Client: The target is a haloacid dehalogenase from Alteromonadales: MNIHTQQEIKQLVVFDLDRTLLNKHSQLSPLTLQTLREMDKQGIHYTIATGRSFLSAEDIIKGHTFSLPQIYTNGVVTFCPAQQRFSFDNCLGLDETLAATEVMISNSAHPFINALNDQGERIVFHGEYKNRFEQALLEQFELSPKTRMLPLSRLNHDFQITNISMIGPRDEVITAHNNIEALNHLIAYSGQAIEHEAYRWIDVHHAKATKGTAIAKLKELLNIESIICFGDGDNDLSMFEIADECYAPENANIENKQVATAVIGHHNEDGVAKFLTKRFSL

The starting minibinder is: SNLSEEEQEEVIEEIMEVVATIARRGGFIDPPELFDLPLKIMANMDKLSPKHRKKALEAVEADPNAPKIALVVVEDYVEADEALAALTGES

The predicted pose of the binder on its target:
Amino acid sequence: MNIHTQQEIKQLVVFDLDRTLLNKHSQLSPLTLQTLREMDKQGIHYTIATGRSFLSAEDIIKGHTFSLPQIYTNGVVTFCPAQQRFSFDNCLGLDETLAATEVMISNSAHPFINALNDQGERIVFHGEYKNRFEQALLEQFELSPKTRMLPLSRLNHDFQITNISMIGPRDEVITAHNNIEALNHLIAYSGQAIEHEAYRWIDVHHAKATKGTAIAKLKELLNIESIICFGDGDNDLSMFEIADECYAPENANIENKQVATAVIGHHNEDGVAKFLTKRFSL
Amino acid sequence: SNLSEEEQEEVIEEIMEVVATIARRGGFIDPPELFDLPLKIMANMDKLSPKHRKKALEAVEADPNAPKIALVVVEDYVEADEALAALTGES
Repeated sequence: MNIHTQQEIKQLVVFDLDRTLLNKHSQLSPLTLQTLREMDKQGIHYTIATGRSFLSAEDIIKGHTFSLPQIYTNGVVTFCPAQQRFSFDNCLGLDETLAATEVMISNSAHPFINALNDQGERIVFHGEYKNRFEQALLEQFELSPKTRMLPLSRLNHDFQITNISMIGPRDEVITAHNNIEALNHLIAYSGQAIEHEAYRWIDVHHAKATKGTAIAKLKELLNIESIICFGDGDNDLSMFEIADECYAPENANIENKQVATAVIGHHNEDGVAKFLTKRFSL
Repeated sequence: SNLSEEEQEEVIEEIMEVVATIARRGGFIDPPELFDLPLKIMANMDKLSPKHRKKALEAVEADPNAPKIALVVVEDYVEADEALAALTGES
């Protein structure tokens, strides 16, 4: 056991981050922080399962200590804080990555290929800089000392490739999404930019890694009897399938709300925290 | 633009809040978040007159912590305005 096995873990609460536990500013609100601390005091066990990378999520949640294994990159990456170790599930092979990149390349954009080493350092492989904006984007990533930007020509078999990201015009991203869905071993998630319908992001990883498969693995590893989960989006449906209770905030996708145990308050109104206070008498 | 002078100054303040957010996040950012923040600057720049776009550029240039990506976005707007003005009567 790589966790605190001195206490029985019969129930685990699992939170999605964006549009669920986080508010619109991508922050844990004061009420949410207070609620998590009260859960700690009462011995209620919880963790997160997010599409975000470890590096991005760590920065956002650093105001609070999550003591159980945490799930990142939609299940591809798990971090165990007790051991300070990463584990990986279904990283992309070089051939799979190159094939996915080929069907995603457009006239306007090239994919970013993301890798993570065993120390939590991020490597991002990129195409040639086409203009000042792309140069500035790449330079923004490099502001983190834990991120290294390398040209696509440096990609090889030694890297643990977690996912492929692209940002671009709506129609090009929709085409990339459809092309990826035609491949049996990959899954894509995409969404529009908040301020502009003309642009979309897309994120691609191995289809066998999901939030659901990562949580099921954790459930078996820790001998957990019951899962309560919270999530808003398509990537949370795999968790909903295996959970004993699943809750969707008011802002969630229609399918999440339809299959949820109940719909709870909006993520900008501390819906998760308010629900937890009631559910656990905090 | 249809905004009053005061309303355009408020839009510049909104731009500077986004600039500060990008600076605070640094390199601890994923592609969707990094793409969305510059788009927010663009949406606000769209609301401004050429005069106020130049004021926004001056504000960003005066900020020693302004990220390069924010500066590039605002510069491109002002450069485009200046190119159109040189062509006389084009908007």

Consultant: All structures and binding effects here are model predictions, not experimental findings.

Client: Take the binder's Gly26 to Trp's smaller aromatic relative, that is, Gly26 to His, with Ala43 to Leu. Gly26's backbone hydrogen-bonds to target Gln140, and Ala43 grazes target Glu195.

Consultant: The mutant is far inferior by the score, with no reliable placement. The loop may need glycine's flexibility, though Leu43 could also be responsible.

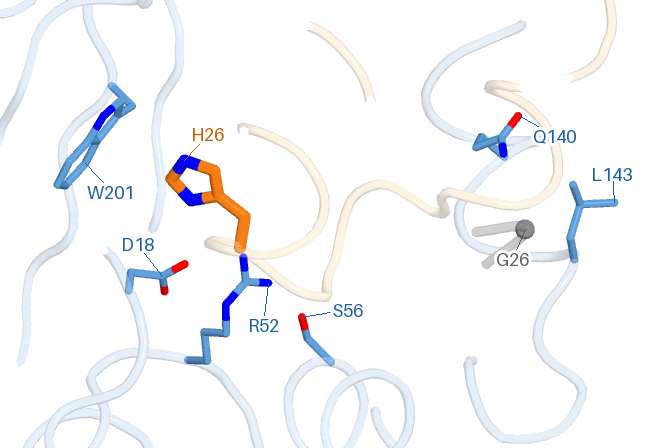
Gly26 to His near target Gln140 and Leu143, with the old residue gray, the new orange and the target's residues blue. Here and below, any dashes link polar atoms that lie close in one sampled model; the text counts only contacts that most of the models share.

Client: What about Glu5 to Asp, Leu37 to Phe and Asp76 to Met? Only Asp76 holds a contact, a salt bridge to target Arg132.

Consultant: This is far superior and becomes the parent sequence. Met76 only brushes Arg132, the other two stay off the target, and binder Asp36 loses its hydrogen bond to target Ile194. The contacts don't explain the gain.

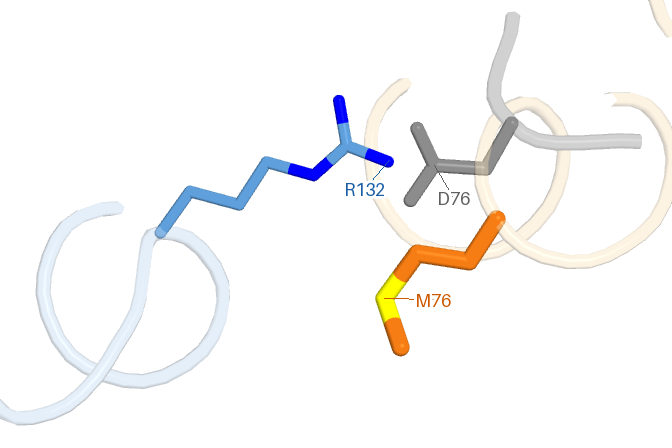
Asp76 to Met beside target Arg132.

Client: Next are Arg25 to Lys, Phe28 to Asn and Ala43 to Ser. On the target, Arg25 bonds to Ser56 and Asp59, Phe28 packs against Leu55, Asp59 and Ser144, and Ala43 meets His196.

Consultant: By the score it is level with the parent sequence, which stays. Lys25 loses its contacts, Ser43 hardly reaches His196, and Asn28 hydrogen-bonds to Ser144. Losses and gains may cancel.

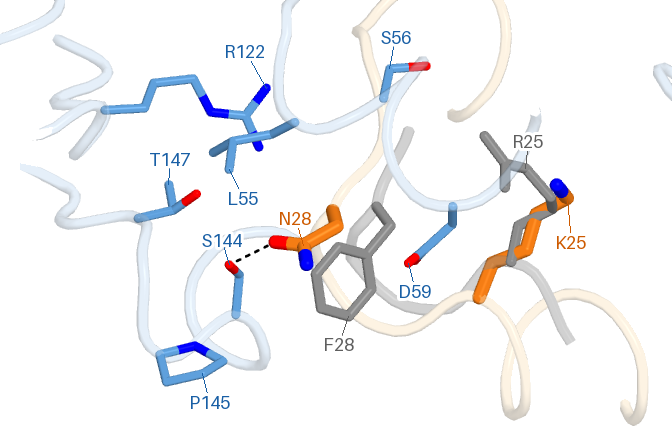
Phe28 to Asn and Arg25 to Lys near target Ser56, Asp59 and Ser144.

Client: And Leu39 to Phe with Glu79 to Gln? Leu39 rests on target Ile167, His196 and Tyr199, while Glu79 pairs with target Arg132.

Consultant: That mutant is inferior. Phe39 keeps the same partners, but Gln79 offers Arg132 only a neutral hydrogen bond. The missing charge may matter, as may backbone bonds lost to target Arg122 and Gln140.

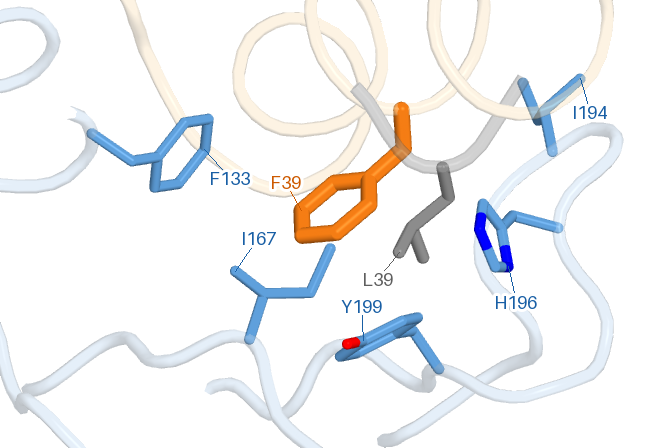
Leu39 to Phe among target Ile167, His196 and Tyr199.

Client: Suppose Phe28 to Tyr and Glu79 to Gly, changing the ring against target Leu55, Asp59 and Ser144 and the acid against target Arg132?

Consultant: The score rates it far inferior. Tyr28 retains only Leu55, and Gly79 touches nothing. Glycine also tends to destabilize helices, so either mutation could hurt.

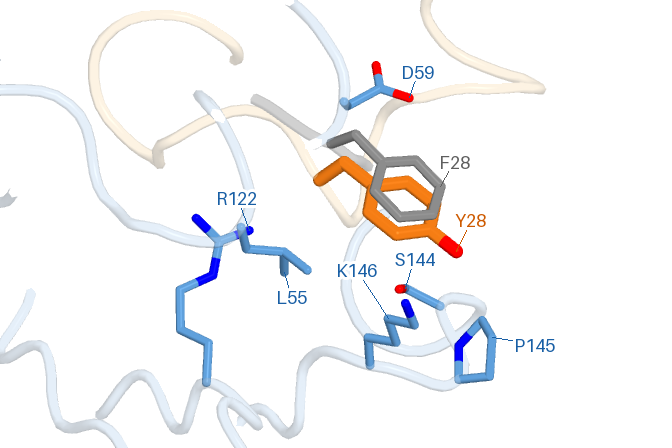
Phe28 to Tyr near target Leu55, Asp59 and Ser144.

Client: Consider Pro31 to Thr, Pro67 to Thr and Ile69 to Leu. Pro31 sits on target Phe141 and Ser165, Pro67 skims Gln140, and Ile69 contacts Phe133, Ala136 and Leu137.

Consultant: Far inferior, without a dependable bound structure. Removing prolines may loosen the backbone, and leucine may fit the hydrophobic patch differently, but these effects can't be separated.

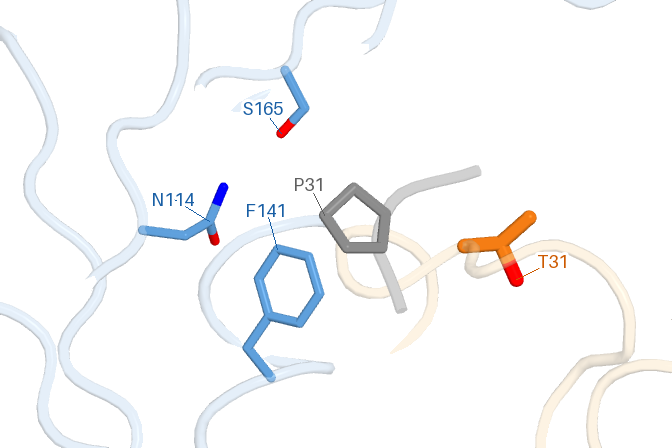
Pro31 to Thr near target Asn114, Phe141 and Ser165.

Client: How about Asp30 to Leu, Glu33 to Asp and Glu75 to Asp? Asp30 hydrogen-bonds to target Ser53, and the glutamates pair with target Arg52 and Arg132, respectively.

Consultant: It comes out far inferior, and its position on the target is uncertain. Leucine's side chain cannot hydrogen-bond, and the shorter acids may reach their arginines less easily.

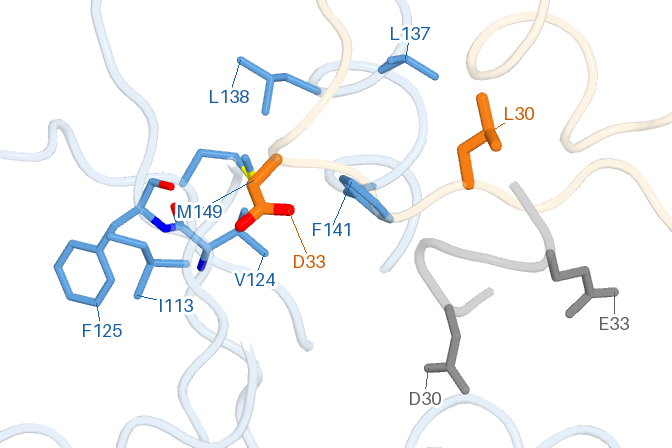
Asp30 to Leu and Glu33 to Asp, shown with target Val124, Leu137 and Phe141.

Client: What of Pro67 to Gln and Val72 to Asp? Pro67 lightly touches target Gln140, and Val72 leans on target Arg132.

Consultant: The result is far inferior, with no trustworthy docking arrangement. Aspartate might seem a match for arginine, but position 72 may need nonpolar packing. Losing the proline could also contribute.

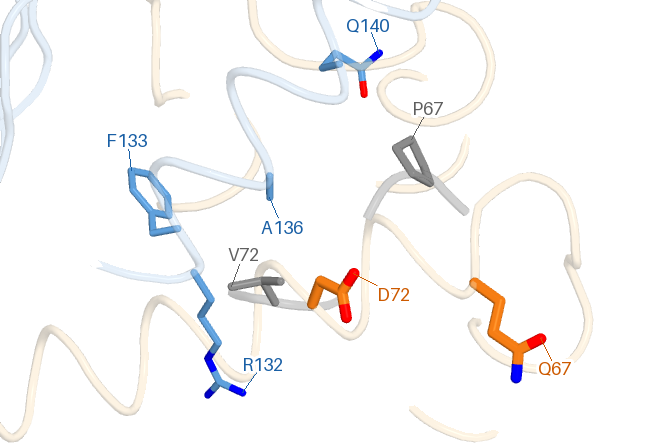
Val72 to Asp and Pro67 to Gln near target Arg132, Phe133 and Gln140.

Client: Now Phe28 to Asn with Asp36 to Gln. Phe28 lies against target Leu55, Asp59 and Ser144, and Asp36 hydrogen-bonds to target Trp201.

Consultant: This mutant is superior by the score, so both mutations enter the parent sequence. Asn28 still packs against Leu55 and hydrogen-bonds to Asp59 and Ser144. Gln36 reaches target Ala193 and the Ile194 backbone. Amides plausibly suit these partly polar sites, although binder Arg25 and Glu75 lose salt bridges.

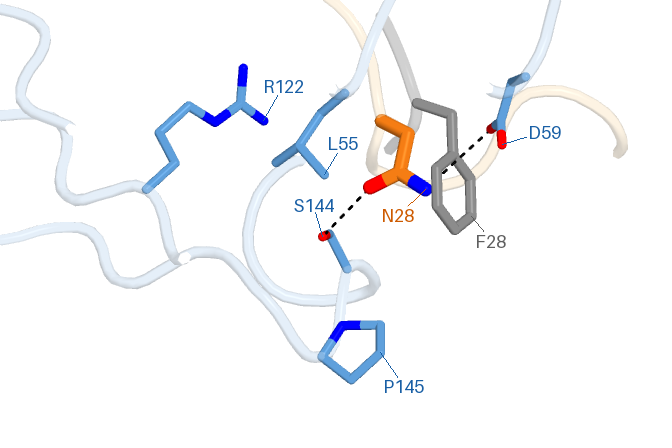
Phe28 to Asn beside target Leu55, Asp59 and Ser144.

Client: Take Leu34 to His, Glu75 to Tyr and Glu79 to Asp. Leu34 contacts target Leu137, Gln140 and Phe141. Glu75 now grazes target Arg132, while Glu79 pairs with it.

Consultant: By the score, far inferior. His34 puts a polar ring among target Phe112, Leu137 and Phe141, and neither Tyr75 nor Asp79 holds Arg132. Both the hydrophobic fit and the charge pairing probably suffer.

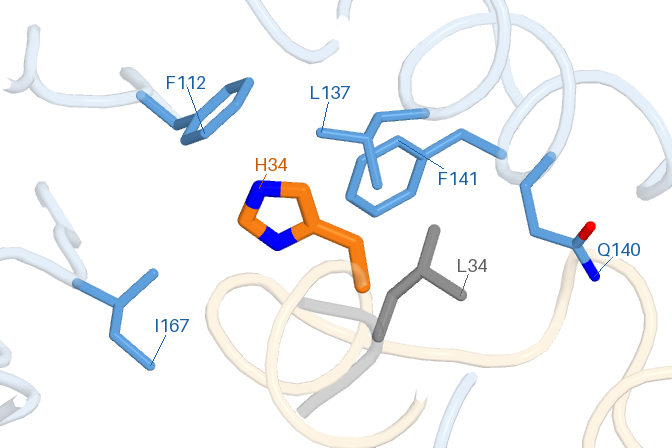
Leu34 to His among target Phe112, Leu137 and Phe141.

Client: And Asp30 to Met with Pro31 to Val? Asp30 bonds to target Ser53 and Arg122, and Pro31 packs against target Phe112 and Phe141.

Consultant: The pair is far inferior. Val31 keeps both aromatic partners, while Met30 lies against target Leu55, Ser56 and Arg122. Packing seems a poor substitute for aspartate's hydrogen bonds and salt bridge, though proline's rigidity is lost too.

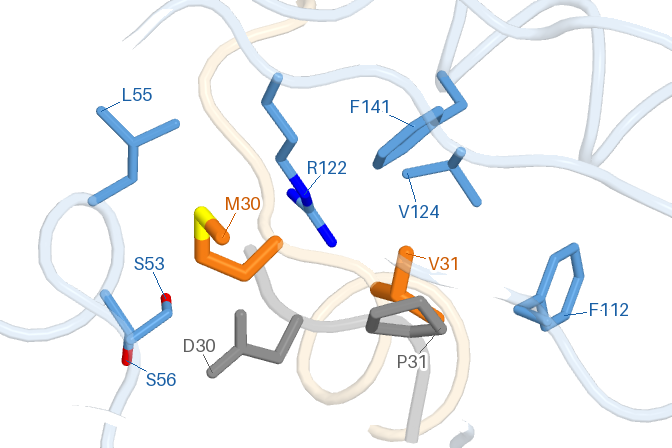
Pro31 to Val and Asp30 to Met near target Ser53, Arg122 and Phe141.

Client: What about Asn28 to Tyr and Gln36 to Asp? Asn28 hydrogen-bonds to target Asp59 and Ser144, and Gln36 to target Ile194.

Consultant: That scores as far inferior. Asp36 returns to target Trp201, and Tyr28 again touches only Leu55. Tyrosine may be too long to place its hydroxyl where the amide bonds.

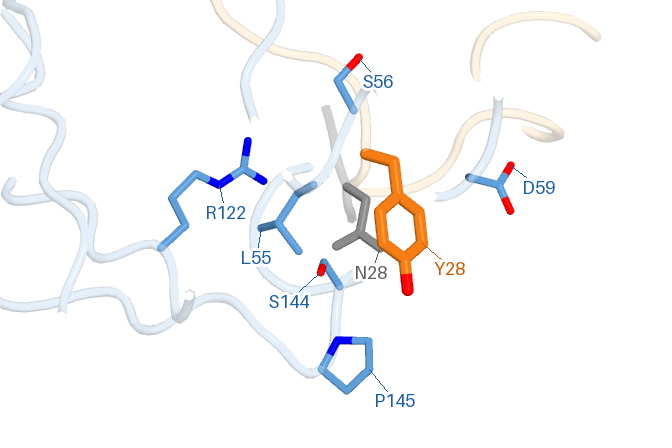
Asn28 to Tyr near target Leu55, Asp59 and Ser144.

Client: Consider Glu33 to Asp with Glu75 to Lys. Glu33 forms a salt bridge with target Arg52, and Glu75 brushes target Arg132.

Consultant: The mutant is inferior. Asp33 preserves the bridge, while Lys75 makes no lasting contact. A positive charge near Arg132 may be unwelcome, though the shorter acid could share the cost.

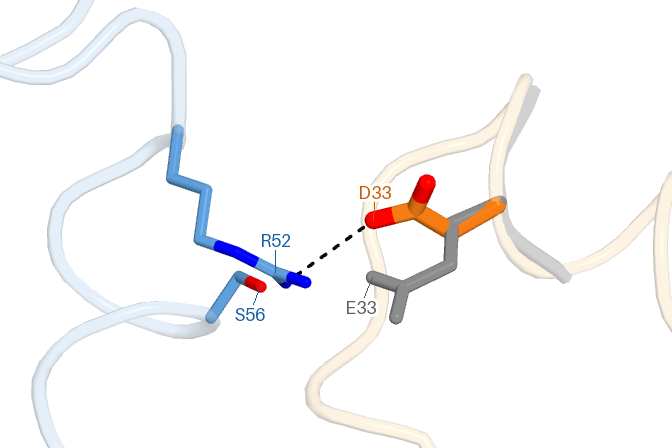
Glu33 to Asp near target Arg52 and Ser56.

Client: Next, Pro38 to Val and Leu84 to Glu. Pro38 rests on target Phe133, and Leu84 has no regular contact.

Consultant: Superior by the score, and both mutations join the parent sequence. Val38 keeps Phe133, Glu84 stays off the target, and binder Pro31 gains target Asn114 and Ser165. Replacing a proline within a helix may steady it, but neither mutation appears alone.

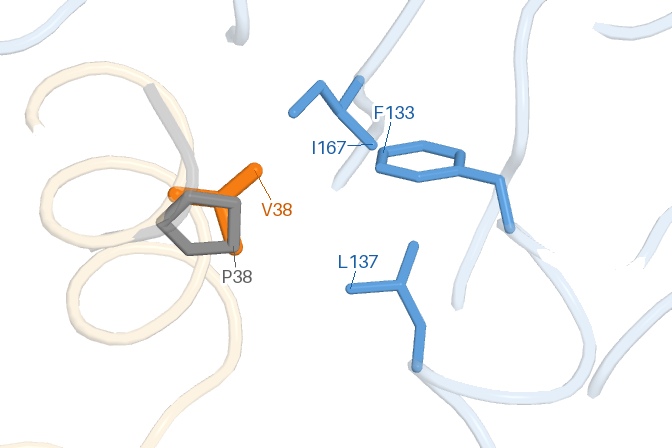
Pro38 to Val near target Phe133, Leu137 and Ile167.

Client: How do Asp30 to Thr, Asp46 to Glu and Lys47 to Arg fare? Asp30 bonds to target Ser53 and Arg122, Asp46 skims target His196, and Lys47 touches nothing steadily.

Consultant: They are far inferior together. The binder shifts, and none of the new residues holds the target. Threonine is polar but uncharged, and probably cannot anchor the loop as aspartate does.

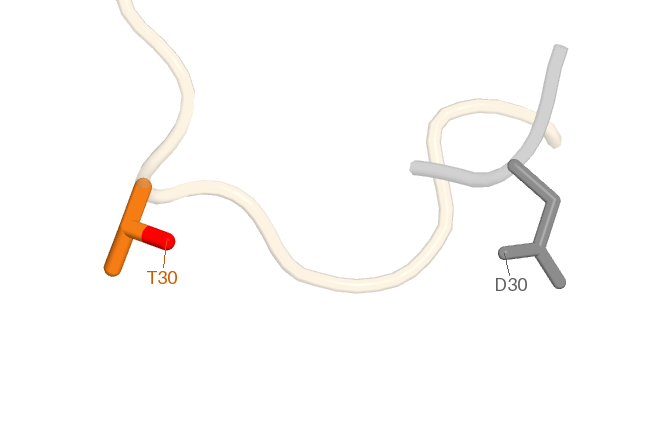
Asp30 to Thr, with no target residue close enough to draw.

Client: Suppose Asn28 to Phe, Asp30 to Ile and Glu75 to Ala? On the target, Asn28 bonds to Ser144, Asp30 to Ser53 and Arg122, and Glu75, in this parent sequence, to Arg132.

Consultant: The score puts it far inferior. Phe28 moves to target Pro145, Ile30 meets Leu55 and Ser56, and Ala75 scarcely reaches Arg132. All three give up polar bonds, which likely explains the drop.

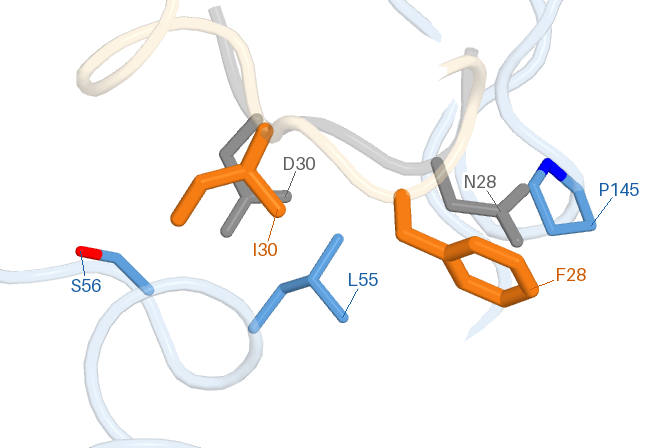
Asp30 to Ile and Asn28 to Phe near target Leu55, Ser56 and Pro145.

Client: And Asp30 to Glu with Met42 to Leu? Asp30 engages target Ser53 and Arg122, while Met42 packs against target Phe133, His196 and Tyr199.

Consultant: This one is inferior. Glu30 keeps Ser53 and adds a hydrogen bond to target Ser56, but misses Arg122. Leu42 loses Phe133. Side-chain length may matter at both positions.

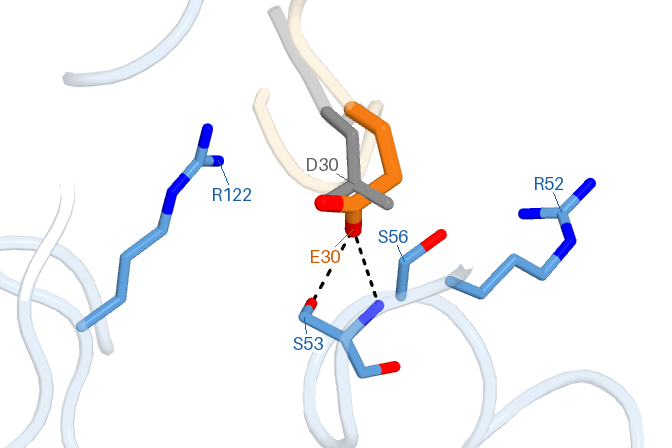
Asp30 to Glu among target Arg52, Ser53, Ser56 and Arg122.

Client: Which design is best overall?

Consultant: The one carrying Glu5 to Asp, Phe28 to Asn, Asp36 to Gln, Leu37 to Phe, Pro38 to Val, Asp76 to Met and Leu84 to Glu. It is far superior to the start by the score, with a confidently predicted interface: SNLSDEEQEEVIEEIMEVVATIARRGGNIDPPELFQFVLKIMANMDKLSPKHRKKALEAVEADPNAPKIALVVVEMYVEADEAEAALTGES

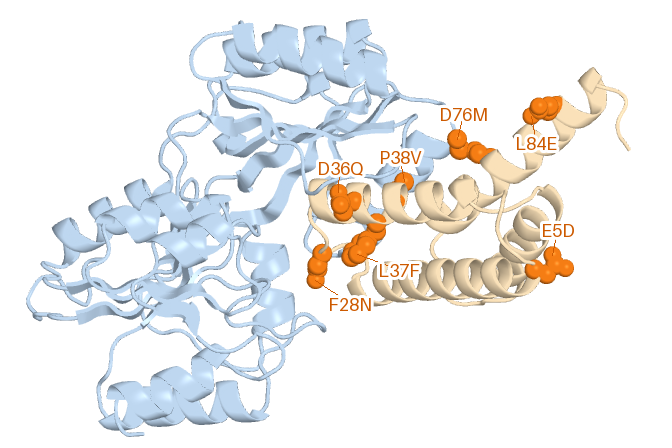
The final complex, with the target pale blue, the binder pale orange and side chains differing from the start as orange spheres.

Client: What does this target want from a binder?

Consultant: The predictions favor a polar loop beside a hydrophobic core, although the mutations come in groups, so individual roles are inferred. The loop has binder Gly26 against target Gln140, Asn28 bonding to target Ser144, and Asp30 holding target Ser53 and Arg122.

In the core, binder Pro31, Leu34 and Phe35 cover the patch around target Leu137 and Phe141. Binder Val38, Met42, Ile69, Val72 and Met76 surround target Phe133, while Gln36 and Leu39 meet target Trp201. Glutamates at binder positions 33, 75 and 79 pair with target Arg52 and Arg132.

The predictions argue against replacing the binder's Gly26, Asp30 or Pro31, putting tyrosine at 28, placing polar side chains at 34 or 72, and removing the acids facing target Arg132.